Fitting a helical minibinder to ribosomal protein bS6

A binder at this site must cover an exposed sheet where oily and charged side chains lie close together. Burying methionine, leucine and tyrosine is generally rewarding, but a charged neighbor shut away from water needs a partner. The target is small ribosomal subunit protein bS6 from Aneurinibacillus aneurinilyticus.

Target sequence: MKCEFRIATCETGSLLVPYIIWGRLDQKEVNSMRKYEVMYILRPDLQEEATKANVERFSNVITEDGGEMEKVTEMGKKRLAYEIDDHREGFYVLMNFQSEPQAVNEMERLMKISDDVIRYLVVREDEK

Starting 63-residue binder: DLYALMRREFRRAAREARSEESLRIRLRMVMLEVVGNSKDAALKRAARRYRREAWRLWLRSQQ

Folding the sequences together gives this model.
């Protein structure tokens, strides 16, 4: 299988003139989008509906701030290497997306206060 | 001993991964389980070192 990364923009046009409509165009979305990978662990005792609701909630934080969700992988329940907060299992979710850092900061804030999230890890996948 | 557990889990990931992508994911899982958002700099440094060891072990096993 060959995986090739492609930039969607066409370079042969050579000139791009952005039309700025007063009031609502926010340049920060274009200039500060970065690629992220987030992995988090949900409590294993959640019903399937609650698990899906959590995944949707965190995904919406990203997309509602203008981010682009590239991939959401529900990895399922797995045994933890050791007990964390009285849990020996956890439900793993992996999310790959592009967004501004502020959306990720808000998602992190929500994960920190959530009783459903055992652990989370955010990795920025830019050039270092 | 958390350091021994951590190293063992990184090395296990290297033994069990069947592809580069699978290894990447497994190592991310170990990092998440053991380090997470810890502020312990020594723990984080050790985890990164063991992760590099795991990559080297896996790459050698592919030759």
């Amino acid at each position: 299988m060959k995986c090739e990364f492609r930039i969607a923009t066409c370079e042969t046009g050579s000139l791009l003139v952005p039309y700025i409509i007063w009031g609502r165009l926010d340049q920060k979305e274009v200039n500060s989008m970065r690629k992220y990978e987030v992995m988090y662990i949900l409590r294993p005792d959640l019903q399937e509906e609650a698990t899906k609701a959590n995944v949707e909630r965190f995904s919406n934080v990203i997309t509602e701030d203008g981010g682009e969700m590239e991939k959401v992988t529900e990895m399922g329940k797995k045994r933890l290497a050791y007990e964390i907060d009285d849990h020996r299992e956890g439900f793993y979710v992996l999310m790959n997306f592009q967004s501004e850092p502020q959306a990720v900061n808000e998602m992190e804030r929500l994960m920190k206060i959530s009783d459903d999230v055992i652990r989370y890890l955010v990795v920025r996948e830019d050039e270092k | 001993d958390l350091y021994a557990l951590m190293r063992r889990e990184f090395r296990r990931a290297a033994r069990e991964a069947r592809s580069e992508e699978s290894l990447r994911i497994r190592l991310r899982m170990v990092m998440l389980e053991v380090v997470g958002n810890s502020k312990d700099a020594a723990l984080k440094r050790a985890a990164r070192r063991y992760r590099r060891e795991a990559w080297r072990l896996w790459l050698r096993s592919q030759q």

The binder's second helix lies across the target's strands, while its first helix meets the target loop carrying A81 and Y82. Each trial alters the working design, the best one so far, and is compared with it. All structures and outcomes here come from calculation, and none has been measured.

1. M29E changes a second-helix methionine that rests against the target's M39, M75, K78 and Y92. Predicted affinity rises. Glutamate keeps all four contacts and adds a salt bridge to K78, while the binder's L2 settles against target Y82. The likely advantage is a side chain long enough to pack, with a tip that complements the lysine. E29 enters the working design.

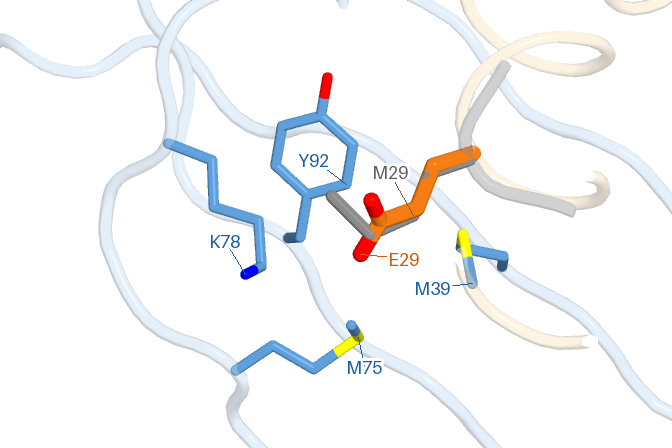
M29E beside target M39, M75, K78 and Y92, with the old side chain gray, the new one orange and target residues blue. Here and below, any dashes link polar atoms that lie close in one sampled model; the text follows the consensus of the predictions, so the two can differ.

2. L2F/R12E/L32V alters two helices. In the first, L2 touches target Y82 and R12 has no steady partner; in the second, L32 spreads over target M39, Y40, I41, Y92, R119, Y120 and L121. The combination is favored by the calculation, and all three changes are kept. F2 stays on Y82, E12 makes no lasting contact, and V32 gives up Y40 and Y92. The binder's N37 gains packing on target R119 and a hydrogen bond to the Y120 backbone. Aromatic packing or a closer fit could be responsible, but no single change can take the credit.

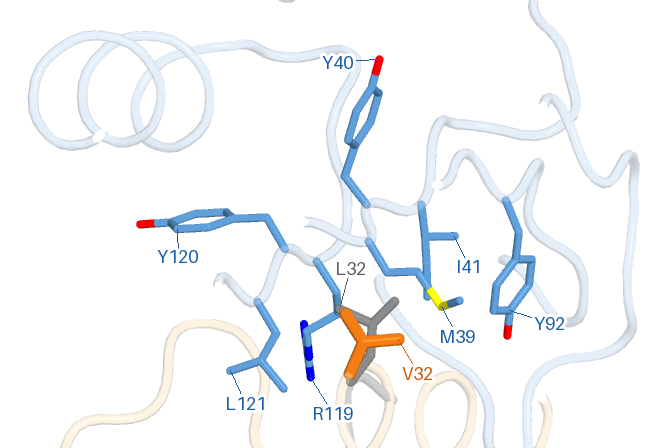
L32V among target M39, Y40, I41, Y92 and R119 through L121.

3. E29D/E33Y/N37K replaces three polar binder residues. E29 pairs with target K78. E33 packs against target L80 and Y92 and hydrogen-bonds with A81, Y82, Y92 and R119, partly through backbone atoms. N37, in the loop after the second helix, contacts target R119 and hydrogen-bonds to Y120. The set is predicted to weaken binding greatly and is dropped. No reliable bound arrangement emerges, so we can only infer that a shorter acid, a bulky ring or an added positive charge upsets this network.

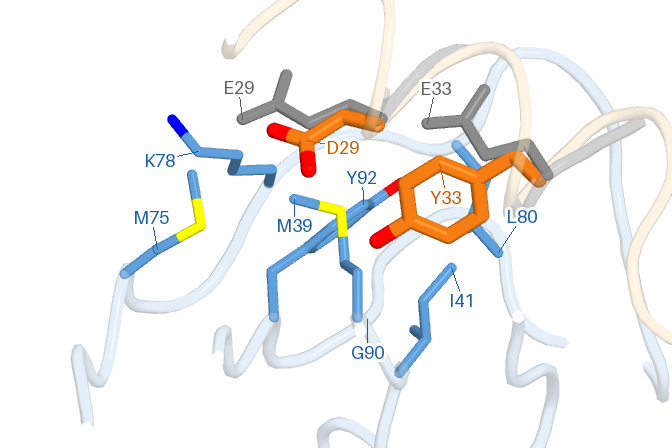
E33Y and E29D, overlaid on the earlier pose, near target K78, L80 and Y92.

4. F2L/M31K/K39P changes F2, which sits on target Y82; second-helix M31, which grazes target L121; and loop residue K39, which lies near the like charge of target K112. Predicted affinity falls sharply, and the binder's placement becomes uncertain. Any relief from removing that repulsion is apparently outweighed. Lysine beside a leucine, proline constraining the loop and the lost ring are all possible causes. The working design stands.

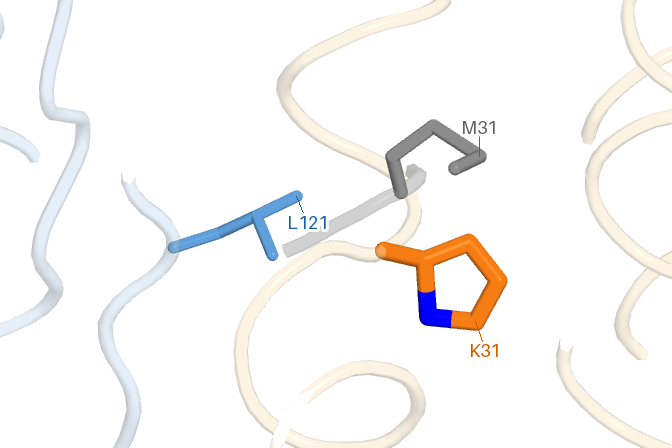
M31K, overlaid on the earlier pose, beside target L121.

5. E29D/E33N/N37H returns to the binder residues that engage target K78, Y92 and Y120, respectively. The calculation strongly disfavors it, again without a trustworthy pose, and it is set aside. Milder replacements at 33 and 37 do not rescue the design. This trial shares E29D with trial 3, so insufficient reach toward K78 is plausible, but both also remove E33 and N37.

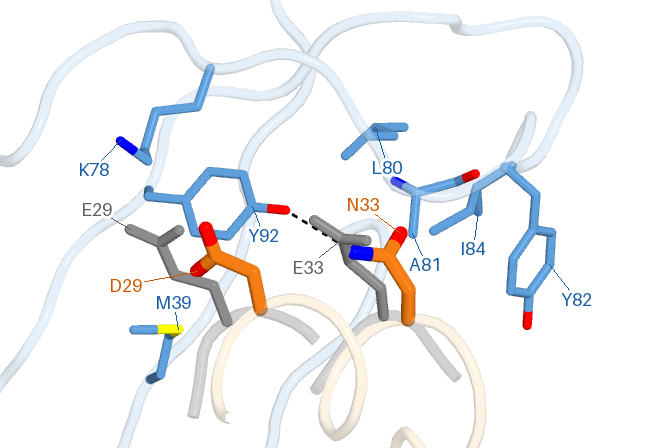
E33N and E29D with target residues including K78, A81, Y82 and Y92.

6. G36T adds a side chain to a binder loop glycine that only brushes target R119 and Y120. It is predicted to weaken binding. Threonine packs on R119, but the neighboring N37 loses its own contact there and a hydrogen bond to the Y120 backbone. A branched residue may restrict a turn that glycine makes easily, and G36 stays.

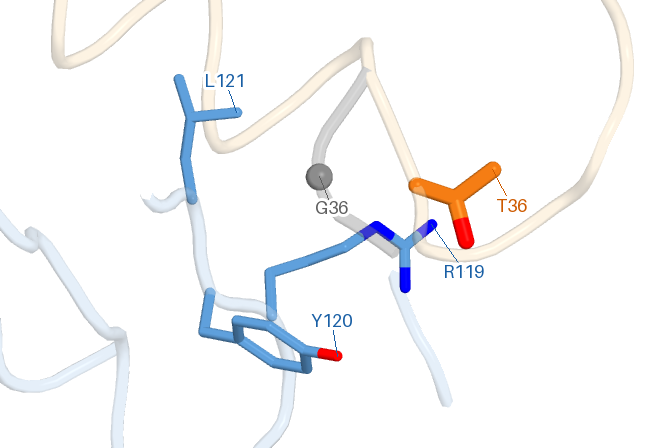
G36T next to target R119, Y120 and L121.

7. R24F replaces the second-helix arginine that forms a salt bridge with target E37. Predicted affinity drops steeply. The ring makes only glancing contact with target K128, and the binder's R28 leaves target V123, although its V35 gains L121. Phenylalanine cannot pair with a carboxylate, which probably explains the cost. R24 is retained.

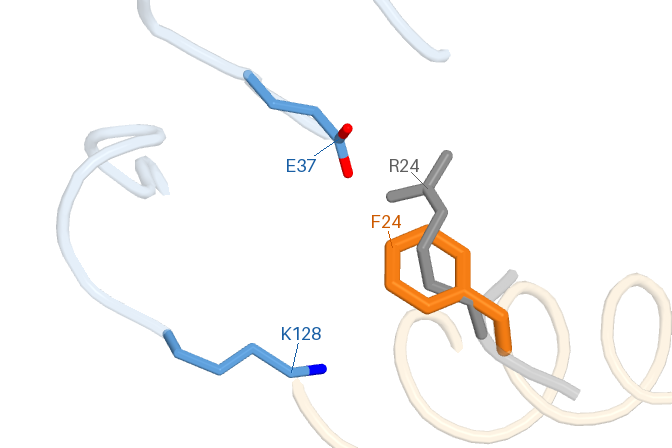
R24F with target E37 and K128.

8. N37T changes the binder loop asparagine that lies against target R119 and hydrogen-bonds to Y120. Predicted affinity is essentially unchanged, so N37 remains. Threonine loses the R119 contact and one hydrogen bond, yet still packs on Y120 and keeps the backbone-to-backbone bond with it. That bond needs no particular side chain, which may explain the tolerance.

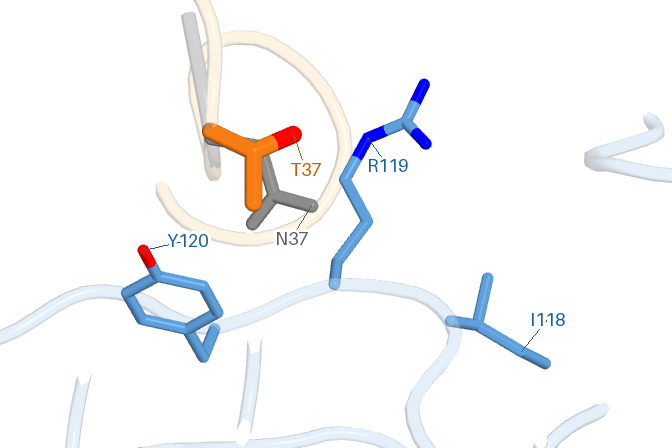
N37T alongside target I118, R119 and Y120.

9. E29F puts a ring in place of the glutamate that packs among target M39, M75, K78 and Y92 and pairs with the lysine. This is heavily disfavored by the calculation and is not adopted. Phenylalanine touches the same four residues, but the salt bridge disappears and the binder's N37 loses some contacts. Together with trial 1, this suggests that charge pairing is worth more here than hydrophobic bulk.

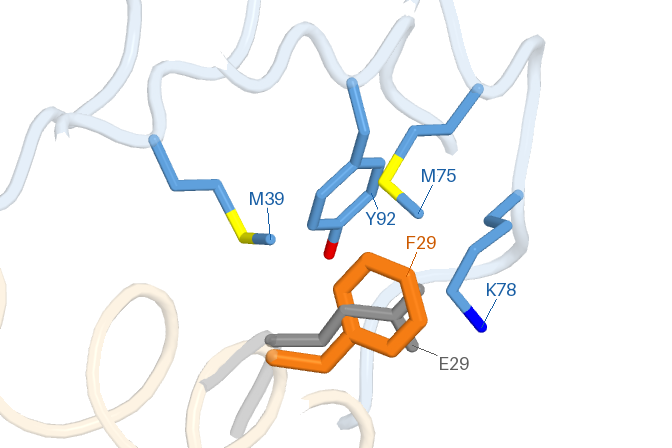
E29F amid target M39, M75, K78 and Y92.

10. R24H swaps the binder arginine paired with target E37 for histidine. The change is predicted to weaken binding severely, so arginine stays. H24 finds no stable partner, and new packing of the binder's R28 on E37 does not compensate. Histidine is shorter and mostly neutral, so, like phenylalanine, it probably lacks the reach and charge this position needs.

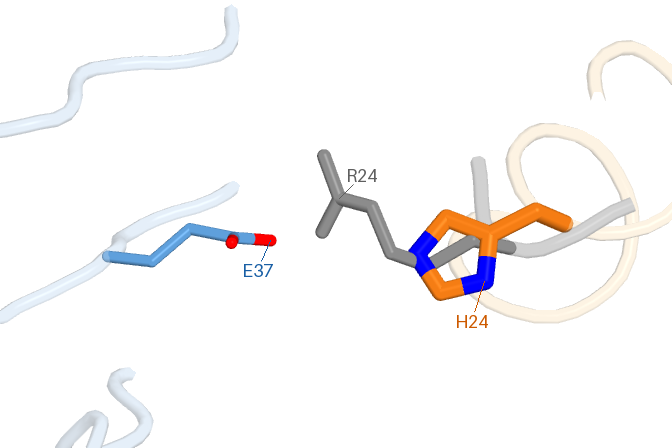
R24H and target E37.

11. I25A trims a second-helix isoleucine in light contact with target M39, M75 and L94. Predicted affinity falls, and I25 is kept. Alanine loses those contacts, the binder's R28 shifts from target V123 toward E37 and L94, and its R24 loses the salt bridge to E37. The isoleucine may act as a spacer that positions the arginines.

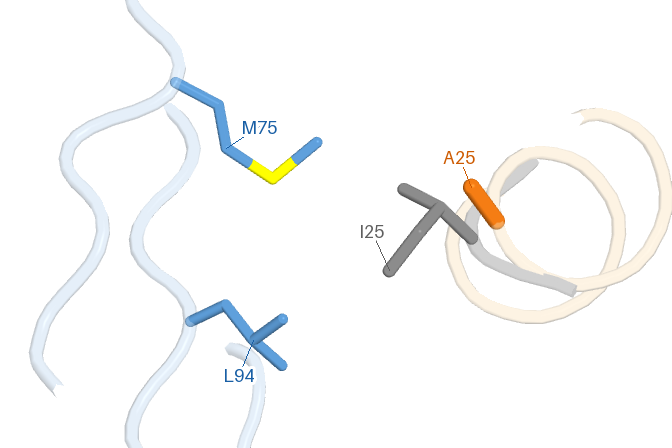
I25A near target M75 and L94.

12. F2L/V32L/R49E restores two starting leucines and reverses a charge in the third helix. F2 rests on target Y82, V32 covers target M39, I41 and R119 through L121, and R49 has no steady target contact. The calculation disfavors the set, and it is discarded. L2 still meets Y82, E49 finds no partner, and L32 regains Y40 and Y92 and adds a backbone hydrogen bond to R119. The binder's R28 and M31 also gain contacts, while its N37 loses those acquired in trial 2. A broader interface is therefore not necessarily better. The result is consistent with a benefit from F2 or V32, though R49E clouds the comparison.

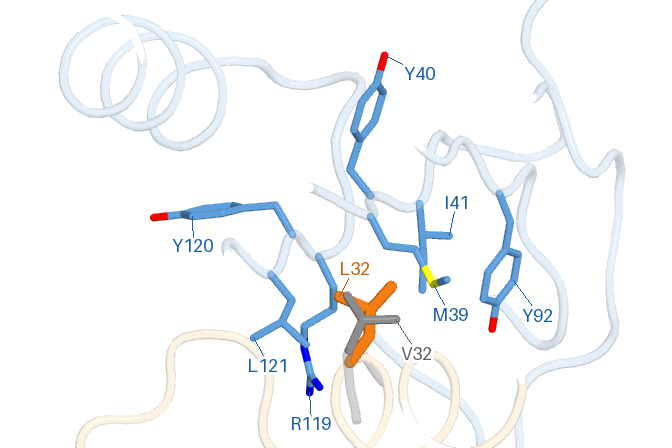
V32L among target M39, Y40, I41, Y92 and R119 through L121.

13. L5V shortens a first-helix leucine that leans on target Y82. Binding is predicted to weaken. Valine makes no persistent target contact, probably because it cannot reach the ring, and it is also less suited to a helix. The working design keeps L5.

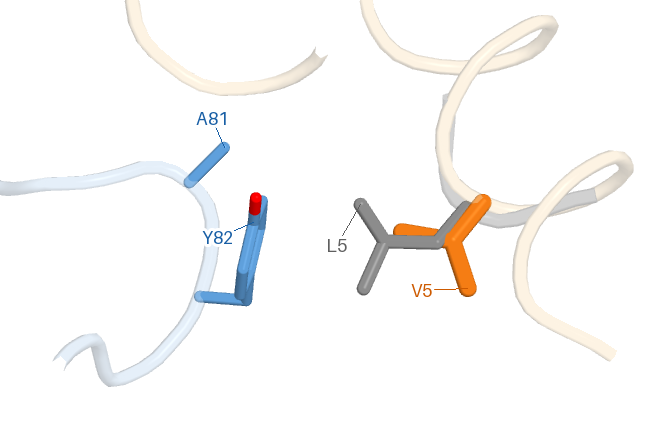
L5V near target A81 and Y82.

14. V34F enlarges a second-helix valine that just reaches target Y82. The change is predicted to strengthen binding. Phenylalanine packs against both A81 and Y82, and the binder's N37 gains a hydrogen bond to target Y120. In exchange, binder E33 loses its bond to the A81 backbone, and N37 loses its R119 packing and one bond to the Y120 backbone. Fuller coverage of the target loop likely outweighs these losses. F34 joins the working design.

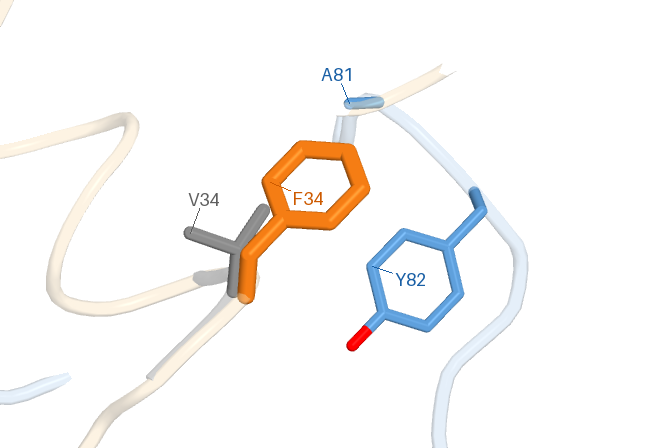
V34F beside target A81 and Y82.

15. R28P replaces a second-helix arginine that forms salt bridges with target E37 and E125 and packs on M39 and V123. Predicted affinity declines. Of those partners, proline keeps only M39, and the binder's R24 also loses its bridge to E37. A few contacts form farther along the binder, but lost charge pairs and proline's tendency to distort helices probably dominate. R28 stays.

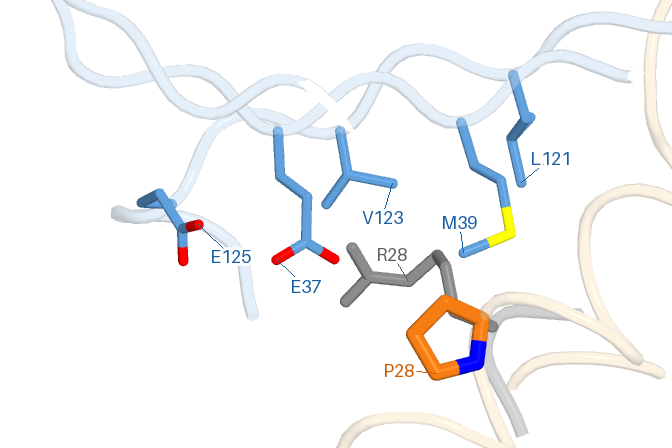
R28P with target E37, M39, L121, V123 and E125.

16. N37D places a negative charge on the binder loop residue that packs and hydrogen-bonds with target Y120. The calculation shows no clear preference, and N37 is kept. Aspartate preserves the same interactions, including the backbone-to-backbone bond, while the binder's R28 picks up target L121. As with threonine, a small polar residue appears sufficient.

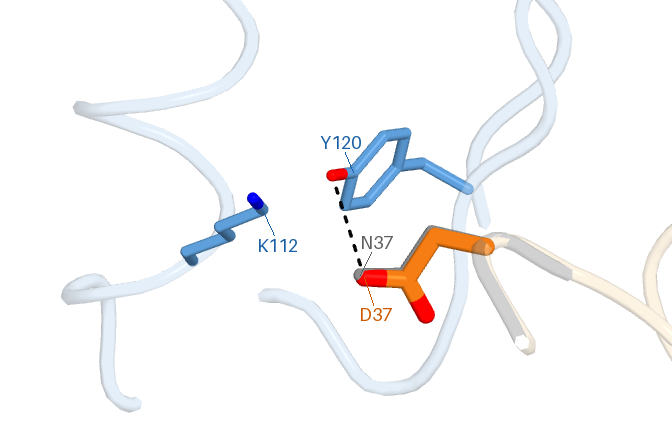
N37D with target K112 and Y120.

The best design is the one from trial 14, carrying L2F/R12E/M29E/L32V/V34F. Its interface is confidently modelled, and its predicted binding is much stronger than that of the starting design.

Final sequence: DFYALMRREFREAAREARSEESLRIRLREVMVEFVGNSKDAALKRAARRYRREAWRLWLRSQQ

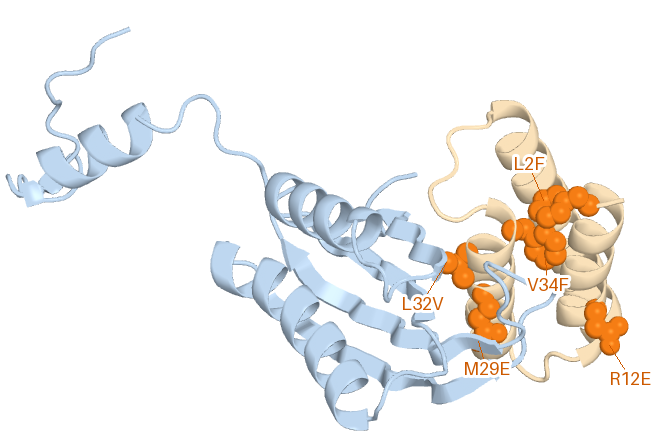
The final complex, with the target pale blue, the binder pale orange and side chains that differ from the start as orange spheres.

For this target, the predictions favor a hydrophobic center bordered by long, well-matched charges. The binder's R24 and R28 serve the acidic patch at target E37 and E125, apparently supported by I25, and its E29 both packs and pairs with target K78. Compact V32 covers target M39, I41 and L121, while F2, L5 and F34 gather around target Y82. V32 and F2 were only tested alongside other changes, as was E33, which hydrogen-bonds to target Y92.

In the binder loop, the predictions favor glycine over threonine at 36 and accept asparagine, threonine or aspartate at 37, each keeping the backbone bond to target Y120. They argue against trading salt bridges for rings at 24 or 29, shortening the side chains at 5 or 25, putting proline at 28, and replacing the polar residues at 29, 33 and 37 all at once.